Mutating a minibinder against a gamma-butyrobetaine hydroxylase-like domain

Our target was a bacterial gamma-butyrobetaine hydroxylase-like N-terminal domain-containing protein.

The target sequence: MYPKEIELLSDKVVQIIWDDGHESIYFADHLRIHCPCASCEKIRNEGEDSWAYKTFVAQAKEVTFKSWQLIGRYAIMFTFSDGHNLGMFQFDELRKLCQCDICRNDIVRIQGPLR

The starting binder: GLYEEVARAVEEVMENGGDDKEAVLLAIRIFRKYRRELKEQGLSDREIRRMLAATIIIIIKLFEEDKRRRNQ

All the structures and binding outcomes that follow were computed, and none was measured.

We began with K21R, E22Y and R35Y, and predicted affinity fell sharply. On the binder's second helix, Lys21 had rested on the target's Phe27 and paired with its Asp29, Glu22 had grazed target Arg104, and Arg35 had paired with target Glu23. The mutant could not be placed reliably, so its contacts offered no explanation, and the starting design remained the current lead.

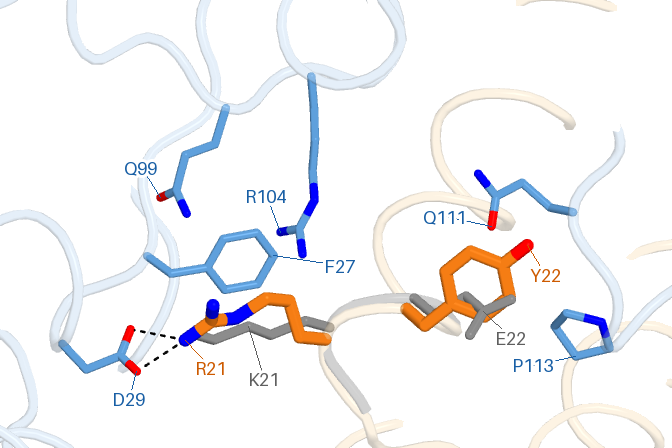
K21R and E22Y near target Phe27, Asp29 and Arg104, with old side chains in gray, new ones in orange and target residues in blue. Only one of the repeated predictions is pictured each time, with dashes for its possible hydrogen bonds; the text counts only contacts that most of the models share.

With V6I, I56V and I57T applied, binding was predicted to improve. On the third helix, Ile56 had leaned on the target's Leu9, and the smaller valine met both Leu9 and Val13, perhaps fitting this greasy patch more closely. Position 57 still only brushed target Leu9 and Ser10, and position 6 stayed clear of the interface. Whichever mutation mattered, all three went forward in the current lead.

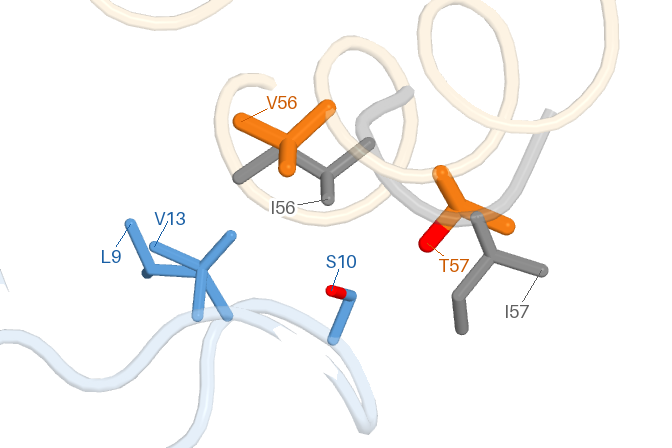
I56V and I57T beside target Leu9, Ser10 and Val13.

R29K and R35L left the modelled hold looser than the current lead's. The binder's Arg29 had formed a salt bridge with target Asp101, which the shorter lysine scarcely reached, and leucine at 35 gave up the bridge to target Glu23. Binder Arg32 picked up Glu23, apparently without making good the loss. We set the mutant aside.

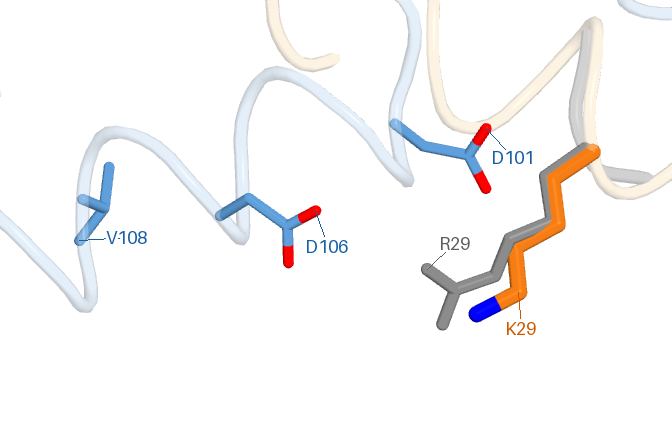
R29K with target Asp101, Asp106 and Val108.

Next came K21V, L52I and T57A, and computed affinity dropped steeply. Valine could offer target Asp29 none of Lys21's charge, and on the third helix Leu52 had lain against target Leu9, with Thr57 at the fringe. No trustworthy complex emerged, so the cause stayed uncertain and the current lead stood.

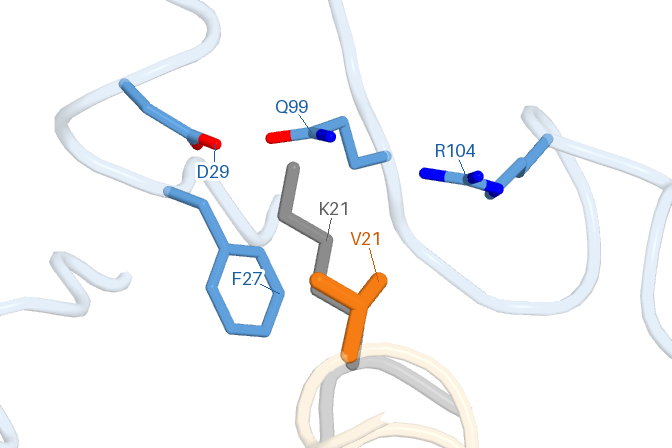
K21V near target Phe27, Asp29, Gln99 and Arg104.

With K21Y and R49K in place, predicted binding was reduced. Tyrosine still sat on the target's Phe27, but met Asp29 through a hydrogen bond instead of a salt bridge. On the third helix, Arg49 had paired with target Glu5 and Glu7. Lysine kept the pairing with Glu5, lay against Glu7 and Leu9, and hydrogen-bonded to Gln15. Either mutation could have been the costly one, and neither was kept.

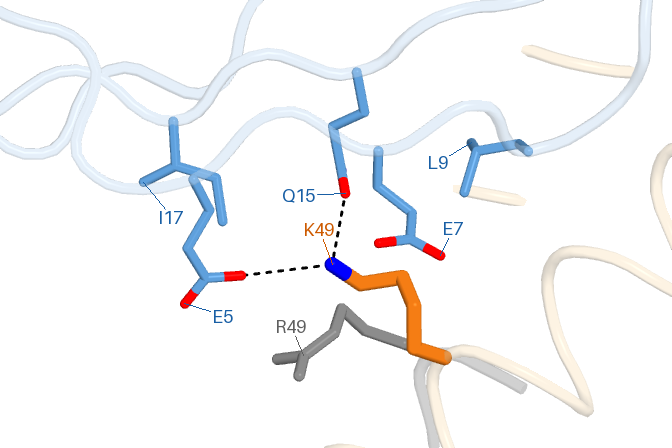
R49K among target Glu5, Glu7, Leu9, Gln15 and Ile17.

R32F and A53G loosened the predicted grip. The binder's Arg32 had formed a salt bridge with target Asp101, whereas phenylalanine found no lasting partner. Ala53 had nestled against target Leu9, which glycine hardly touched, and glycine also tends to destabilize helices. Both losses were plausible causes, and the current lead stayed.

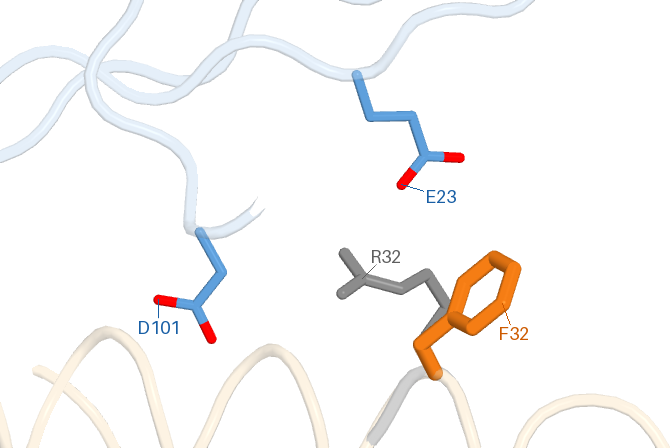
R32F with target Glu23 and Asp101.

We then tried E22Y and L26Q, and predicted affinity was roughly maintained. Glu22 had no persistent contact in the current lead, while tyrosine lay against the target's Arg104 and hydrogen-bonded to it. Position 26 stayed out of contact, and binder Arg32 now touched target Ile102. The added contacts brought no evident benefit, and the mutant was not adopted.

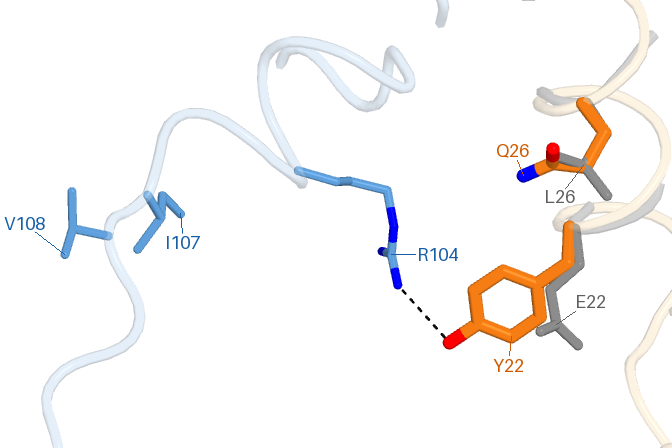
E22Y and L26Q near target Arg104, Ile107 and Val108.

With N16R and R32A applied, binding was expected to weaken. Position 16, on the first helix, engaged the target in neither form, while alanine at 32 removed the bridge to target Asp101. As with phenylalanine, the likely problem was the loss of a long, positive side chain among target acids. The current lead was unchanged.

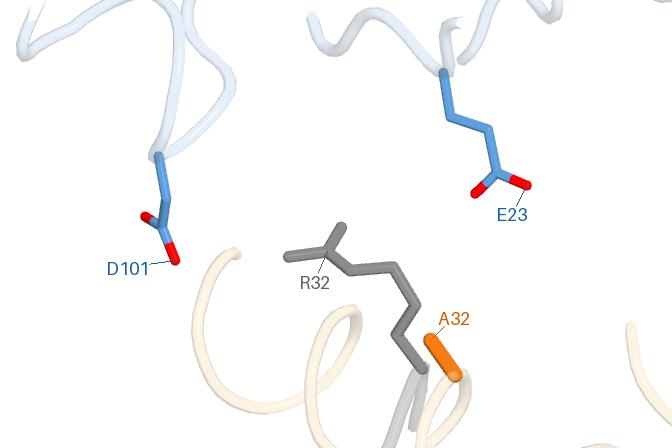
R32A with target Glu23 and Asp101.

R29H, R35G and R49L left the computed hold far looser. Histidine only skimmed the target's Asp101, glycine abandoned Glu23, and leucine lay against Glu7 with no charge to pair with it or Glu5. Binder Arg32 reached Glu23's side chain and backbone, but stripping so much positive charge from an acidic interface probably outweighed that. We discarded the mutant.

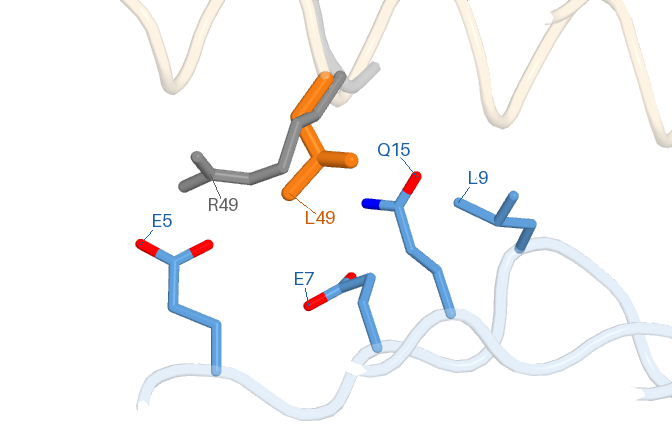
R49L beside target Glu5, Glu7, Leu9 and Gln15.

For L26S and R49M, predicted affinity was about the same as the current lead's, which we kept. Position 26 again made no contact, and methionine traded Arg49's salt bridges for packing against target Glu7 and Gln15. Elsewhere, binder Asp20 paired with target Lys12, while binder Leu25 lost target Cys100 and binder Arg32 lost target Asp101. Charge at 49 therefore seemed dispensable here, perhaps because a long, flexible side chain could still lie along the target's strands.

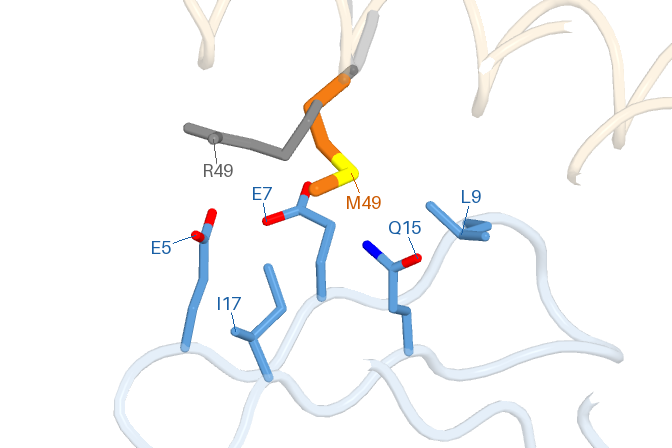
R49M among target Glu5, Glu7, Leu9, Gln15 and Ile17.

With E22D, D45A and I58R applied, predicted binding was greatly enhanced. Where Glu22 had found no stable partner, the shorter aspartate formed a salt bridge with the target's Arg104, possibly because it held its charge in a better place. Positions 45 and 58 stayed off the target, though their mutations made the binder more positive and could also have contributed. This mutant became the current lead.

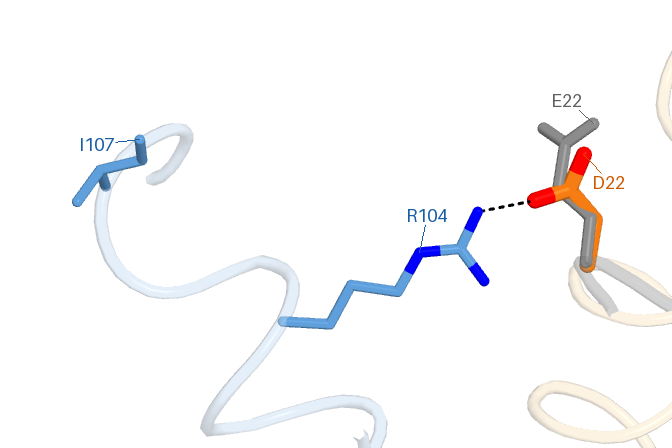
E22D with target Arg104 and Ile107.

V24F and R49N left the modelled grip much looser. Phenylalanine kept Val24's contact with target Phe27 and added Val13. Asparagine hydrogen-bonded to target Glu5 and Gln15, replacing Arg49's bridge to Glu5 and its contact with Glu7. Binder Asp20 and Arg32 gained polar contacts, but binder Val56 left target Val13 and binder Ile60 left target Lys12. The bulky ring may have displaced the third helix, or asparagine may have been too short. Neither went forward.

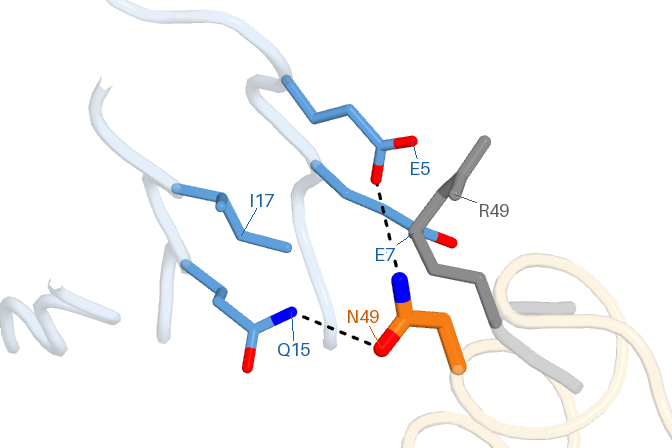
R49N near target Glu5, Glu7, Gln15 and Ile17.

Next were D22S, V24Y and R29Y, and predicted affinity was much lower. These removed the charges that had paired with target Arg104 and Asp101, and again put a large ring where valine had met target Phe27. The model gave no dependable binding arrangement, so we could not apportion the damage, and we kept the current lead.

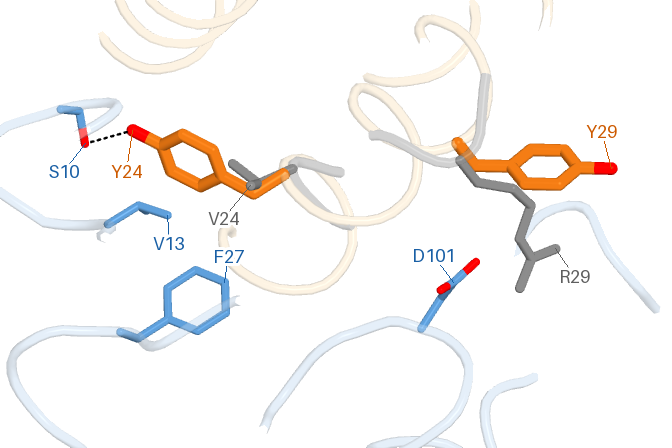
V24Y and R29Y with target Ser10, Val13, Phe27 and Asp101.

With L2V, L25N and I60V introduced, computed binding was reduced. The binder's Leu25 had nestled among the target's Ile25, Phe27, Cys100 and Arg104. Asparagine instead hydrogen-bonded to the backbone of Gln99 and Asp101 and lay against Cys100 and Asp101, while binder Arg32 lost its bridge to Asp101. Position 60 still touched target Lys12, position 2 stayed remote, and binder Val24 gained target Val13. Lost hydrophobic packing seemed the likeliest cost, and the mutant was dropped.

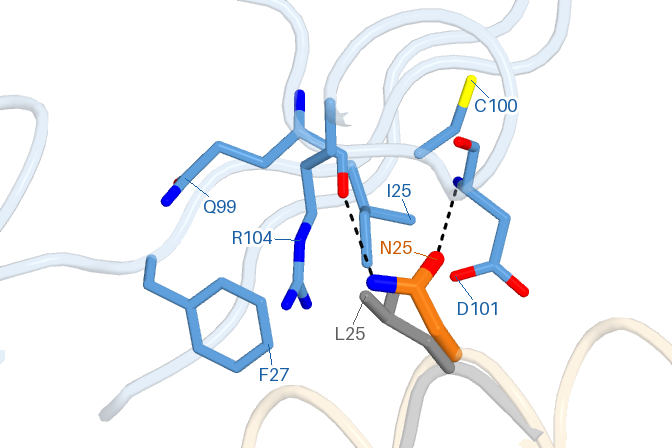
L25N among target Ile25, Phe27, Gln99, Cys100, Asp101 and Arg104.

L25Y, I28T and R29L made the predicted hold far looser. Tyrosine retained the target's Ile25, Phe27 and Arg104 but exchanged Cys100 for Gln99. Threonine still met target Ile25, with less hydrophobic surface than Ile28 had offered. Leucine at 29 merely grazed target Asp101 and Gln111, forfeiting the salt bridge. Poorer packing and lost charge probably combined, and the current lead stood.

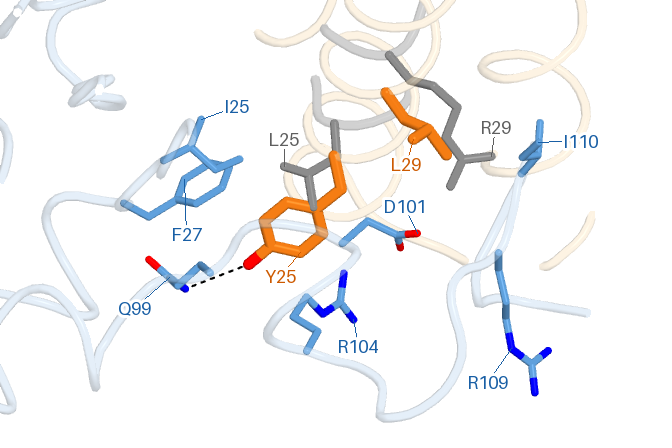
L25Y and R29L near target Ile25, Phe27, Gln99, Asp101 and Arg104.

We tested D19S, L25N and K39R, and predicted affinity worsened. Neither position 19, in a loop, nor position 39 engaged the target before or after. Asn25 again left the target's Ile25 and Phe27 for backbone hydrogen bonds, and binder Arg32 again lost target Asp101. The same result with different companions pointed more firmly at L25N, and we did not keep the mutant.

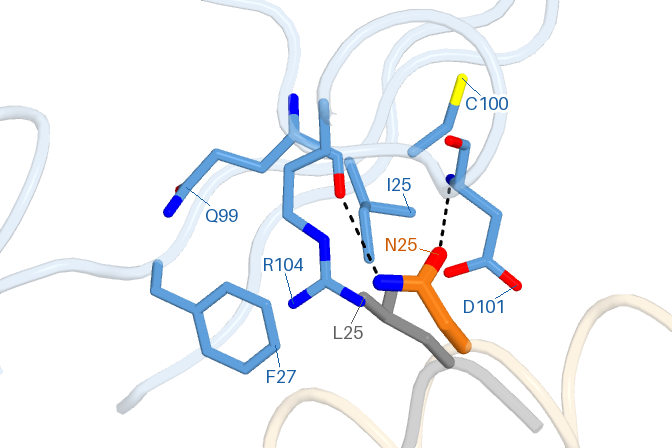
L25N with target Ile25, Phe27, Gln99, Cys100, Asp101 and Arg104.

With D20Y and D66E applied, predicted binding was enhanced. Asp20, on the second helix, had made no consistent contact in the current lead, but tyrosine settled against the target's Lys12 and Phe27. An aromatic ring suits both a lysine's hydrocarbon stem and another ring, which made it the likelier contributor, since position 66 remained out of contact. Both mutations were kept.

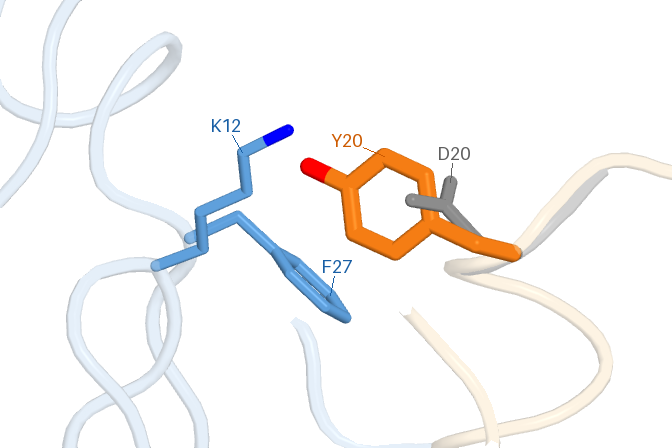
D20Y with target Lys12 and Phe27.

That mutant was the best overall, with a confidently modelled interface and far better predicted binding than the starting design. It carried V6I, D20Y, E22D, D45A, I56V, I57T, I58R and D66E.

The final sequence: GLYEEIARAVEEVMENGGDYKDAVLLAIRIFRKYRRELKEQGLSAREIRRMLAATVTRIIKLFEEEKRRRNQ

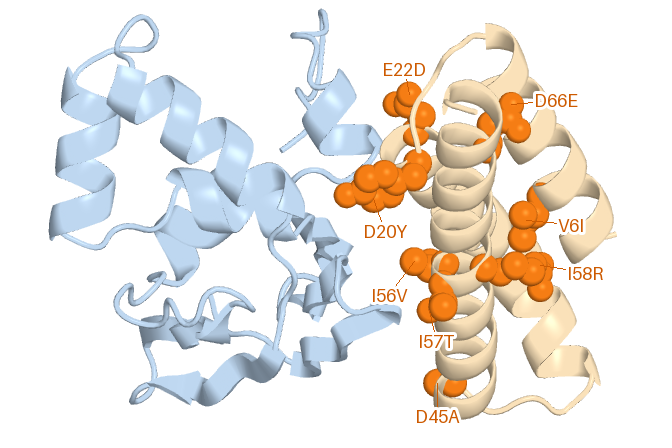
The whole final complex, with the target in pale blue, the binder in pale orange and side chains that differ from the start as orange spheres.

So what did this target want? The predictions favored hydrophobic packing on its strands. On the binder's second helix, that meant Tyr20, a compact Val24, Leu25 and Ile28 over the target's Phe27 and Ile25. On the third helix, Leu52, Ala53 and Val56 covered target Leu9, with Val56 also reaching Val13 and Ile60 resting on Lys12.

Around that core, the predictions favored complementary charges, pairing binder Lys21 with target Asp29, binder Arg29 and Arg32 with target Asp101, and binder Arg32 and Arg35 with target Glu23. The target's Arg104 and Lys12 were answered by the binder's Asp22 and Glu64. Position 49 kept its arginine against target Glu5, although methionine was tolerated.

The predictions went against mutants with aromatic rings at 24, asparagine or tyrosine at 25, or asparagine or leucine at 49, and against every mutant that replaced Lys21, Arg29, Arg32 or Arg35. Because the mutations always came in groups, each of these preferences remains an inference.